# Nanobody variants against a DUF4440 domain-containing protein

Target, a DUF4440 domain-containing protein from Gammaproteobacteria: MTQTARDVLLQWIDRVGRADPDAVLELYAEHATLLPTFSPHALASTQAISAYFHQLATRSNLQVELHGGSVREMQVGEYMFVLTGVYSFRFDVDEDNLTFPSRFTFVIDVSSARPILHHHSSQVPRTLS

Starting nanobody, numbered sequentially along the chain: QVQLQESGGGLVQPGGSLRLSCAASGLISSFDVMSWYRQAPGKERELVATTASLYDPEQYADSVKGRFTISRDNAKNTVSLQMNSLKPEDTAVYYCNLKEFVGGDFRSYWGQGTQVTVSS

Predicted starting complex, target first:
């Protein structure tokens, strides 16, 4: 049975939290695009997306916590879904475990073995100042 | 460059209260992380409290939970630490810290510190 869009999101969260960038990359389509939380670059190649997740995986105690009540799913085609919501990255900076809430959009083709077509992930402002 | 200035330290009796304040000046991003640290004589500097975000609560050292409250004033670029039920072991220099994310990495800025002494 083909995965749901939510299954893809949960797999992404789990694979990032295990610091397994090769497994994360397997979720992205060959021509997927990523606007990532911790880089200023829009990424449009497998090599660039791979490099980003390898760098992210070097953060100590890396985890992603989904704010489940924030998730909204919109079907935009027979197999095409847009998921939006908020998750928090958590990892150590120096000796302190810090959190970085991020707004996300995933465009997902649930019929594909590499279902993520587009992913936008941007930090939520911590303060107005 | 960011500059941080602490105030509000002093001498207080056990069980008393103090309110520390930190004013930040310069270019401050809404993504920067502001925290209070402290360093007692002969000890390593330790994290005391980190400001909340919209989705994640304040973080506190176990030794101060329930007694200290961190807060921010978005309009003034200040962060405060309300310290209640103070104990002699809270005696330390308290430092304001700002961590910014620039060029794929984090940079820390530190204030000069303010002395808090809890003594009978």
């Amino acid at each position: 049975m083909t995965q749901t869009a939510r299954d893809v999101l949960l797999q992404w969260i789990d694979r990032v939290g295990r610091a397994d960038p090769d497994a994360v990359l397997e979720l992205y389509a060959e021509h997927a695009t990523l606007l990532p939380t911790f880089s200023p670059h829009a990424l449009a190649s497998t090599q660039a997306i791979s490099a980003y997740f390898h760098q992210l995986a070097t953060r100590s105690n890396l985890q992603v916590e989904l704010h489940g009540g924030s998730v909204r799913e919109m079907q935009v085609g027979e197999y095409m879904f847009v998921l939006t919501g908020v998750y928090s990255f958590r990892f150590d900076v120096d000796e302190d475990n810090l959190t970085f809430p991020s707004r996300f959009t995933f465009v997902i083709d649930v019929s594909s073995a590499r279902p993520i077509l587009h992913h936008h992930s941007s930090q939520v402002p911590r303060t107005l100042s | 460059q960011v500059q941080l200035q602490e105030s509000g330290g002093g001498l207080v009796q056990p069980g008393g209260s103090l309110r520390l304040s930190c004013a930040a000046s310069g270019l401050i991003s809404s993504f920067d992380v502001m925290s209070w640290y402290r360093q007692a004589p002969g000890k390593e500097r330790e994290l005391v409290a980190t400001t909340a975000s919209l989705y994640d609560p304040e973080q506190y050292a176990d030794s101060v939970k329930g007694r200290f409250t961190i807060s921010r004033d978005n309009a003034k670029n200040t962060v405060s630490l309300q310290m209640n039920s103070l104990k002699p072991e809270d005696t330390a220099v308290y430092y304001c810290n700002l961590k910014e994310f620039v060029g794929g990495d984090f940079r820390s800025y530190w204030g000069q510190g303010t002395q808090v002494t809890v003594s009978s």

All structures and binding outcomes here are computed predictions, not measurements.

## Variant 1

Introducing Phe31 to Glu, Ala52 to Tyr and Asp56 to Leu is predicted to lower binding sharply. In the parent, CDR1's Phe31 rests against target Gln123, while CDR2's Asp56 hydrogen-bonds to target Ser88, which leucine cannot do. Ala52 has no steady contact. The variant has no reliable placement, and the mutations cannot be judged separately.

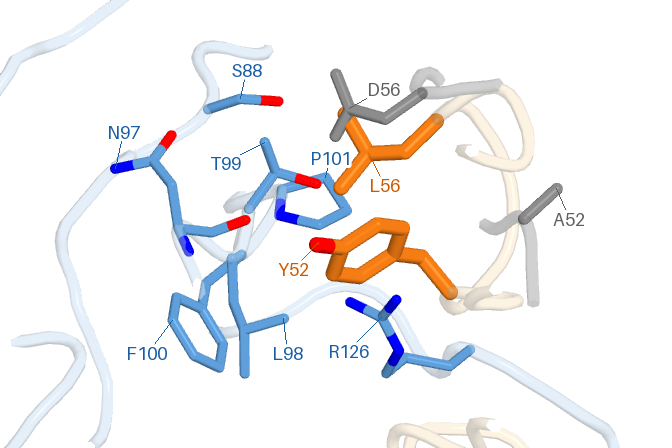
Asp56 to Leu and Ala52 to Tyr, overlaid on the parent's pose near target Ser88, Thr99 and Phe100, with old side chains gray, new ones orange and target residues blue. Each close-up shows one of several predicted models, with close polar atoms joined by dashes; the text counts only contacts that most of the models share.

## Variant 2

If Phe31 to His, Tyr55 to Met and Phe106 to Trp are made, the binder is expected to bind far worse. The parent's Tyr55 covers target His67, Val86, Pro101 and Val124, and CDR3's Phe106 sits against target Arg59, Phe91, Val93 and Phe100. Reshaping both largely hydrophobic contacts may explain why no convincing complex emerges.

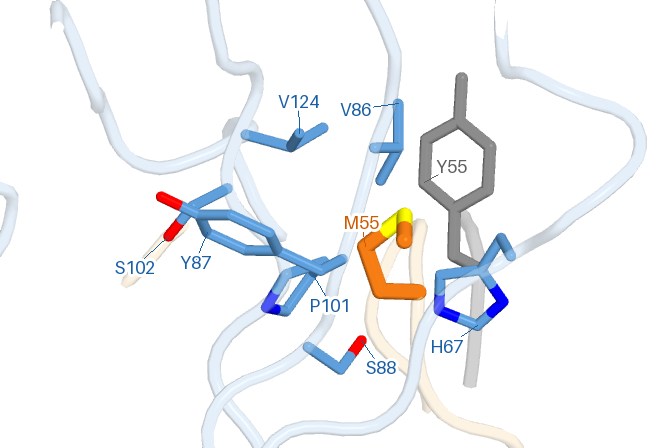
Tyr55 to Met, overlaid on the parent's pose beside target His67, Val86, Pro101 and Val124.

## Variant 3

The Phe31 to Leu mutant looks like a large step backward in the prediction. It gives up the ring that lies against target Gln123, and its docking becomes uncertain. With its current neighbors, binder position 31 appears sensitive even to another hydrophobic residue.

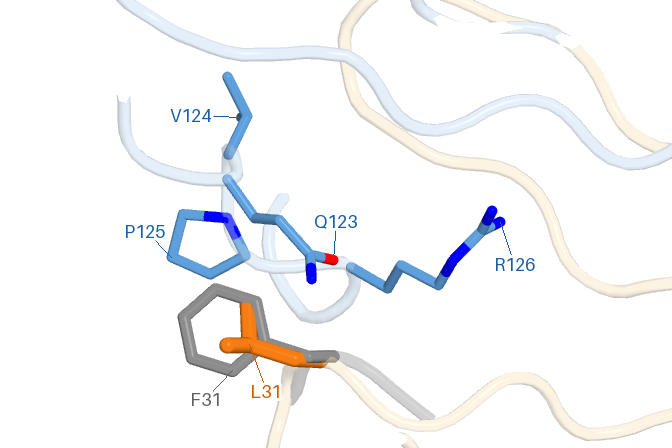
Phe31 to Leu near target Gln123, Val124 and Arg126.

## Variant 4

The modelled interface after Thr51 to Ile, Leu54 to Phe and Asp105 to Asn is plausibly much less stable. Neither CDR2 residue touches the target steadily in the parent, and Asp105 only grazes target Arg59. These contacts do not explain the variant's failure to dock reliably.

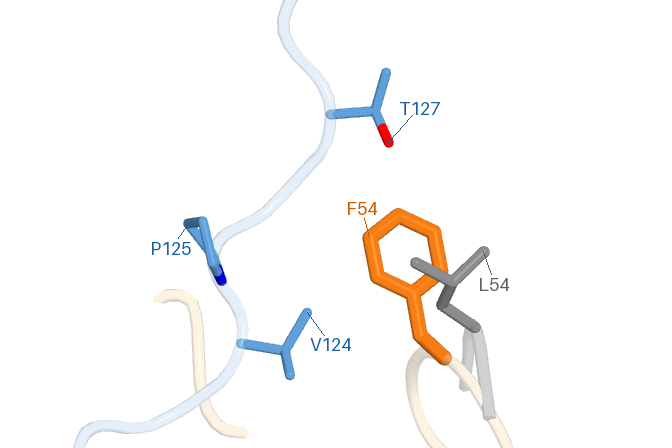
Leu54 to Phe near target Val124, Pro125 and Thr127.

## Variant 5

Phe31 to Leu, Asp32 to Asn and Leu54 to Asn on the binder: predicted binding up against the parent. Leu31 keeps target Gln123 and also reaches target Phe38 and Phe100, good hydrophobic partners for it. Asp32 only brushed target Arg126, whereas Asn32 hydrogen-bonds to it through the backbone. Asn54, at a previously unengaged position, meets target Val124 and hydrogen-bonds to the backbone of target Pro125.

Elsewhere, binder Ser30 and Ser35 gain hydrogen bonds to target Gln123 and Asp96, respectively, and framework Tyr37 shifts from target Asp96 to the Asp94 backbone. Since Leu31 alone fares badly, it apparently needs one or both asparagines. This variant becomes the parent.

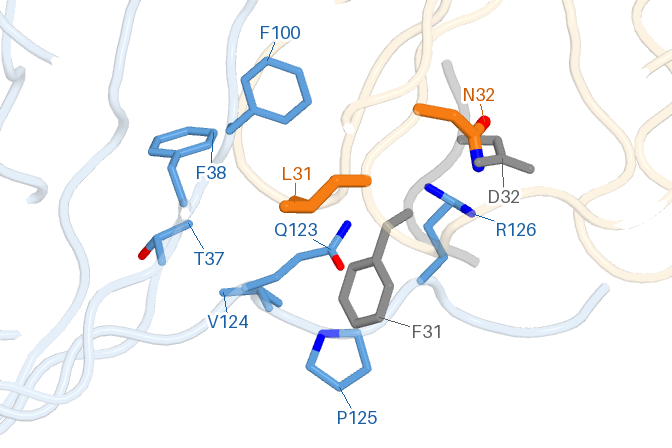
Phe31 to Leu and Asp32 to Asn beside target Phe38, Phe100, Gln123 and Arg126.

## Variant 6

If the binder undergoes Val33 to Ile, Phe101 to Tyr and Phe106 to Val, its complex is predicted to form far less readily. The parent's Val33 and Phe106 share target Leu98 and Phe100, and its Phe101 contacts target Phe38. No dependable arrangement is found, perhaps because this hydrophobic cluster needs closely matched shapes.

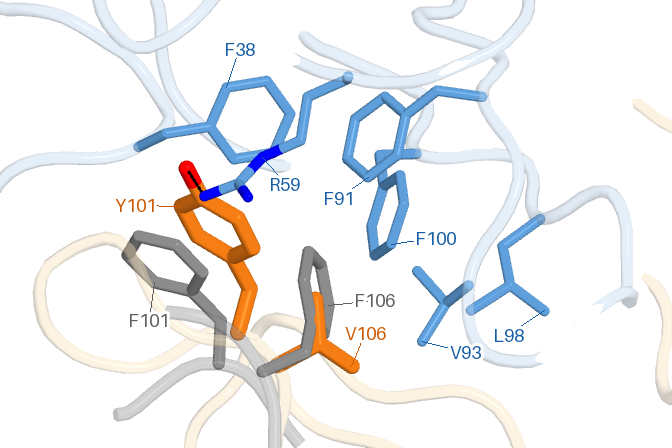
Phe106 to Val and Phe101 to Tyr among target Phe38, Phe91, Val93 and Phe100.

## Variant 7

Introducing Asp56 to Gln, Phe101 to Met and Phe106 to Trp is expected to lower binding greatly. Although near target Glu65's like charge, the parent's Asp56 hydrogen-bonds to target Ser88 and forms a salt bridge with target Arg90. Glutamine removes that charge while both CDR3 phenylalanines change shape. Any of these could account for the uncertain docking.

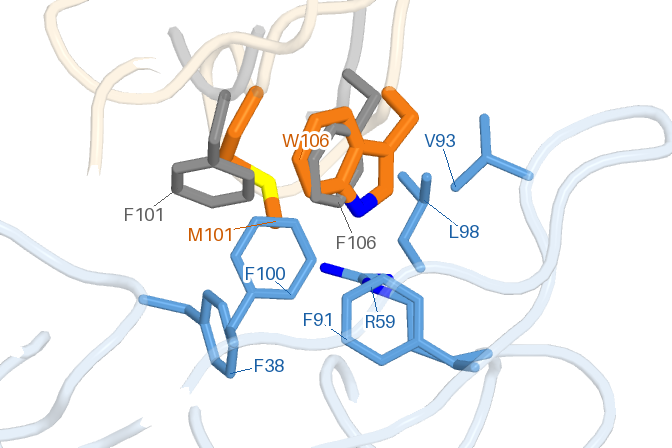
Phe106 to Trp and Phe101 to Met near target Phe38, Arg59, Phe91 and Phe100.

## Variant 8

If Leu31 to Ile, Asn32 to Ser and Tyr55 to Leu are made, predicted binding is far worse. Ile31 keeps leucine's partners and adds target Thr37, and Ser32 adds a hydrogen bond to target Arg126. Leu55, however, retains only target Val124, losing His67, Val86 and Pro101. The loss of the ring's broad coverage is a likely cause, though binder Ser30 also loses a hydrogen bond to target Gln123.

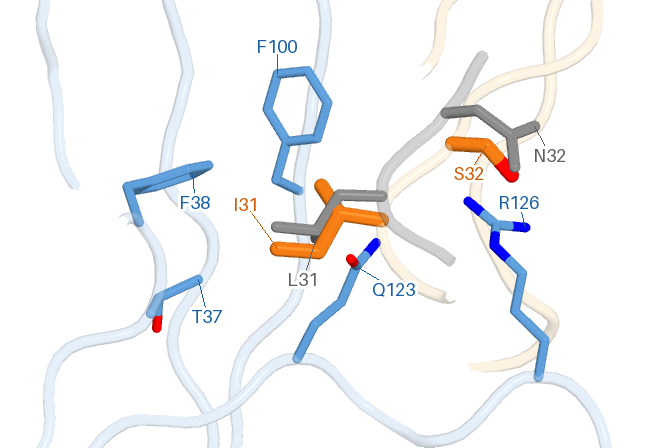
Leu31 to Ile and Asn32 to Ser beside target Thr37, Phe38, Gln123 and Arg126.

## Variant 9

The Phe101 to Tyr mutant looks like a major setback in the model. The parent's ring lies against target Phe38, and one added hydroxyl leaves the complex unresolved. The site may lack room or a polar partner for that group, which could also account for variant 6.

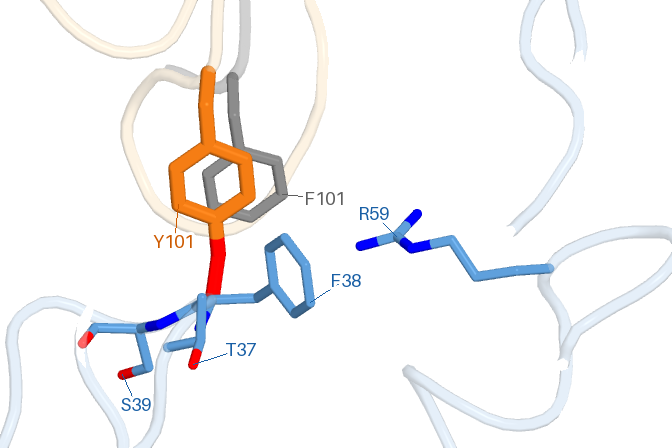
Phe101 to Tyr near target Thr37, Phe38 and Arg59.

## Variant 10

The predicted interface after Thr50 to Leu is plausibly much less stable. CDR2's Thr50 touches and hydrogen-bonds to target Asp96. Leucine offers that carboxylate no donor, which may matter in this parent, and the variant cannot be placed with confidence.

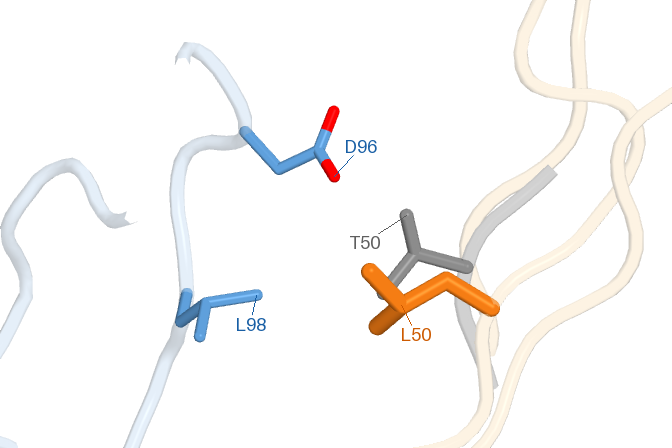
Thr50 to Leu beside target Asp96 and Leu98.

## Variant 11

Leu31 to Tyr, Tyr55 to Val and Gly104 to Leu on the binder: predicted binding far down. The parent's Gly104 makes a backbone hydrogen bond to Gln55 in a target helix, an approach that a side chain could obstruct. Tyr31 might crowd target Phe38 and Phe100, and Val55 lacks the ring that spans target His67 to Val124. No trustworthy model separates these possibilities.

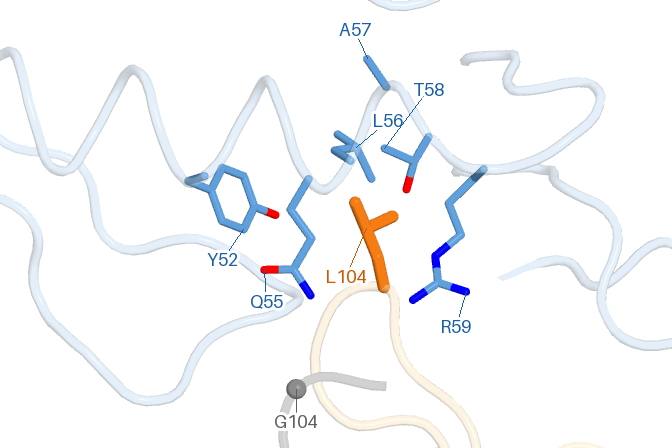
Gly104 to Leu, overlaid on the parent's pose near target Gln55, Leu56 and Arg59.

## Variant 12

If the binder undergoes Ser29 to Asn, Phe106 to Tyr and Ser108 to Ala, its complex is expected to form much less readily. Ser29 has no steady partner in the parent. Tyr106 would bring a hydroxyl toward target Phe91, Val93, Leu98 and Phe100, and Ala108 cannot keep serine's hydrogen bond to target Asp94. Either might underlie the unreliable docking.

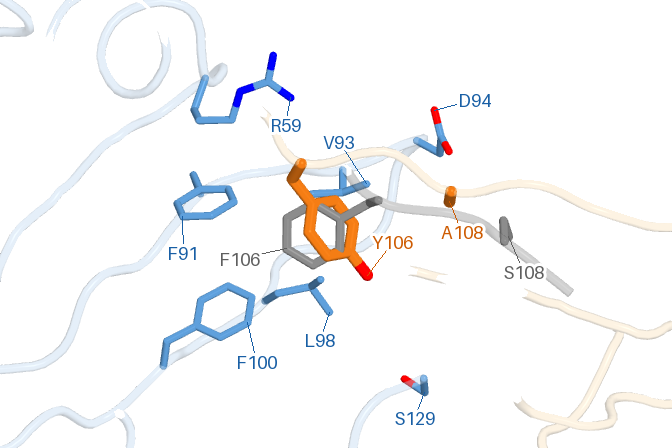
Phe106 to Tyr and Ser108 to Ala near target Phe91, Val93, Asp94 and Phe100.

## Variant 13

Introducing Asn54 to Leu, Tyr55 to Trp and Lys99 to Asn is predicted to lower binding steeply. The parent's Lys99, in CDR3, lies along target Val93, Asp94 and Leu98 and forms a salt bridge with target Asp96. Asparagine lacks both that reach and that charge. Asn54's bond to target Pro125 and Tyr55's fit are also at stake, and no credible complex emerges.

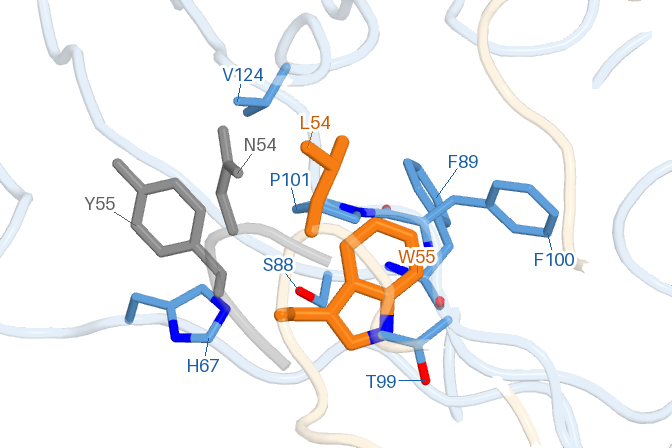
Tyr55 to Trp and Asn54 to Leu, overlaid on the parent's pose near target His67, Pro101 and Val124.

## Variant 14

If Thr50 to Leu, Glu58 to Asp and Val102 to Arg are made, the binder is predicted to bind better. Leu50 still touches target Asp96 but loses the hydrogen bond, and binder Ser35 and Leu47 let go of that aspartate. In exchange, binder Tyr37 returns to hydrogen-bond with it and Lys99 presses against it.

Binder positions 58 and 102 have no steady contact before or after. Because Leu50 alone fares badly, one or both presumably help indirectly, though the contacts do not show how. This variant becomes the parent.

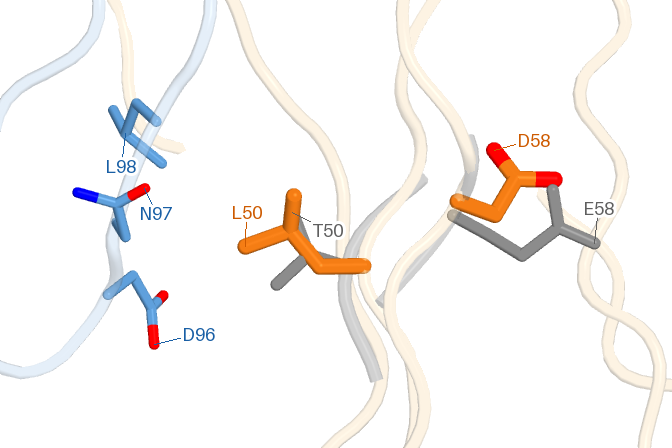
Thr50 to Leu and Glu58 to Asp near target Asp96, Asn97 and Leu98.

## Variant 15

The mutant with Leu31 to Ile, Thr51 to Trp and Asn54 to Leu looks like a step backward in the prediction. Ile31 trades target Gln123 for Thr37, previously unengaged position 51 only skims target Arg126, and Leu54 loses asparagine's current contact with target Ser129. Binder Ser30 also loses a hydrogen bond to target Gln123, and Phe106 leaves target Leu98. A looser grip near the target's C-terminus may contribute.

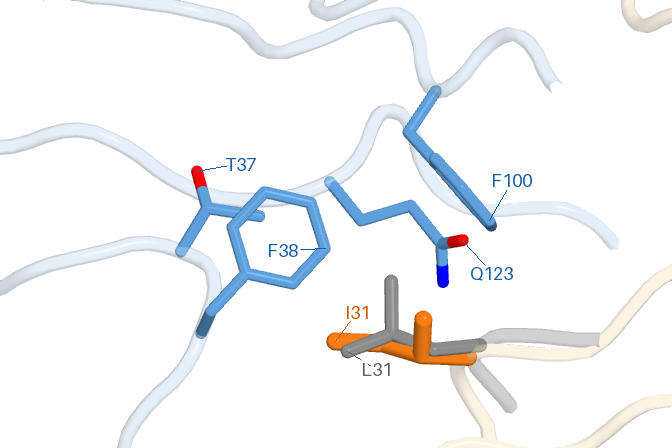
Leu31 to Ile among target Thr37, Phe38, Phe100 and Gln123.

## Variant 16

The computed interface after Val33 to Phe, Gln59 to Ser and Phe101 to Met is plausibly far less stable. Phenylalanine may be too large for Val33's place against target Leu98 and Phe100. Serine may be too short for Gln59's hydrogen bond to the target Asn97 backbone, and methionine removes the ring facing target Phe38. The variant's placement is too uncertain to apportion the loss.

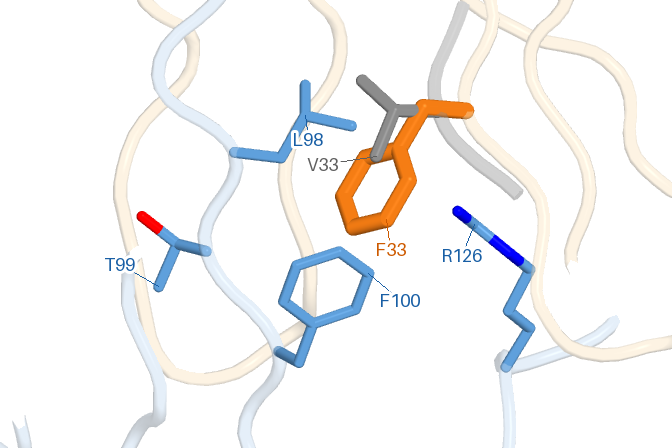
Val33 to Phe beside target Leu98, Thr99 and Phe100.

## Variant 17

Thr51 to Ser on the binder: predicted binding up against the parent. Neither residue contacts the target steadily, but binder Asp56 gains a hydrogen bond to target Thr99 and loses its salt bridge with target Arg90. Removing a methyl group may let CDR2 settle differently against the target's strands. This variant becomes the parent.

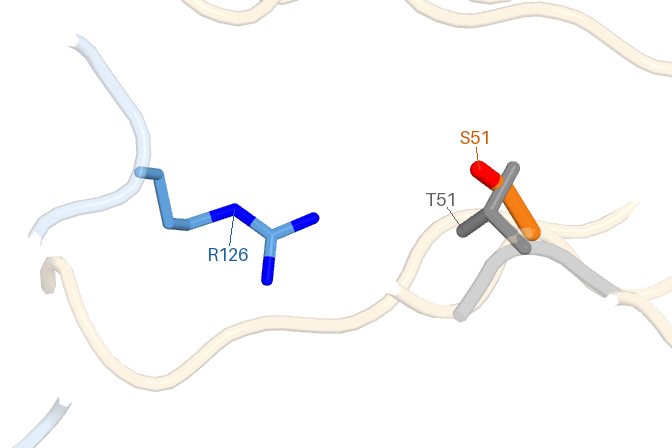
Thr51 to Ser near target Arg126.

## Variant 18

If the binder undergoes Leu31 to Met, Asp56 to Asn and Phe106 to Val, its complex is predicted to form far less readily. Asn56 would ease repulsion from target Glu65 but could disturb the hydrogen bonds to target Ser88 and Thr99. Met31 reshapes the contact with target Phe38 and Phe100, and Val106 probably underfills the hydrophobic patch. No reliable complex is available to distinguish these effects.

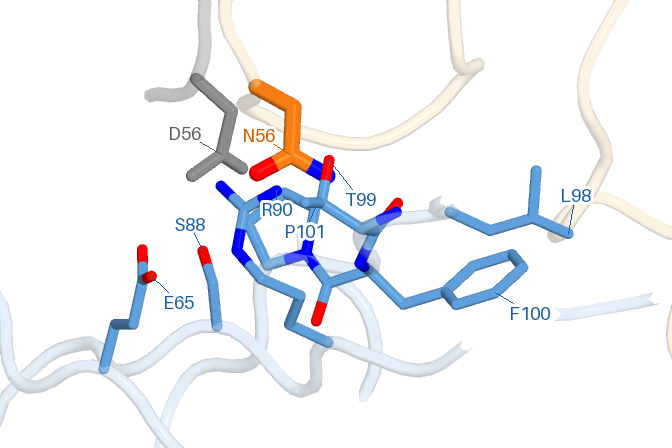
Asp56 to Asn, overlaid on the parent's pose near target Glu65, Ser88, Arg90 and Thr99.

## What the predictions favor

Variant 17 is the best design, with a confidently modelled interface and predicted binding far better than at the start. It carries Phe31 to Leu, Asp32 to Asn, Thr50 to Leu, Thr51 to Ser, Leu54 to Asn, Glu58 to Asp and Val102 to Arg.

Final nanobody: QVQLQESGGGLVQPGGSLRLSCAASGLISSLNVMSWYRQAPGKERELVALSASNYDPDQYADSVKGRFTISRDNAKNTVSLQMNSLKPEDTAVYYCNLKEFRGGDFRSYWGQGTQVTVSS

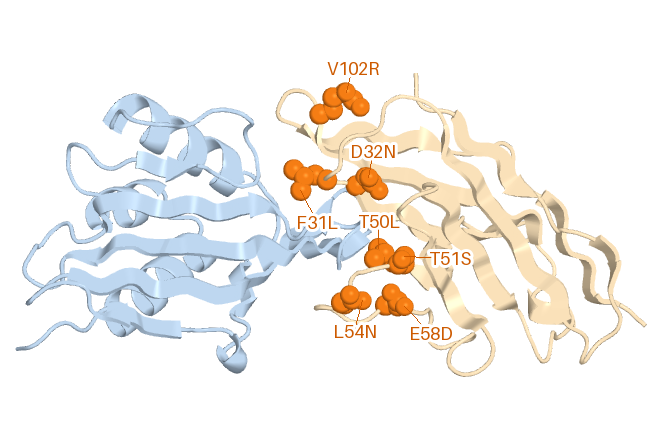
The final complex, with the target pale blue, the binder pale orange and side chains that differ from the start as orange spheres.

The predictions favor closely fitted hydrophobic side chains over target Phe38, Phe91, Val93, Leu98 and Phe100, supplied by binder Leu31, Val33, Phe101 and Phe106. They also favor the broad ring of binder Tyr55 across target His67, Val86, Pro101 and Val124.

Around this core, they favor polar partners. Binder Tyr37 and Lys99 engage target Asp96, Asp56 bonds to target Ser88 and Thr99, and Asp105 pairs with target Arg59. Binder Ser30 holds target Gln123, while Asn32 and framework Asn74 hold target Arg126. Small, polar serine is preferred at binder position 51.

The clearest thing to avoid is tyrosine at binder position 101. Every variant replacing Val33, Tyr55, Asp56 or Phe106 is also predicted to bind much worse, though always with other mutations present. Leu31 and Leu50 are favored only with their accompanying mutations, so those sets are best kept together.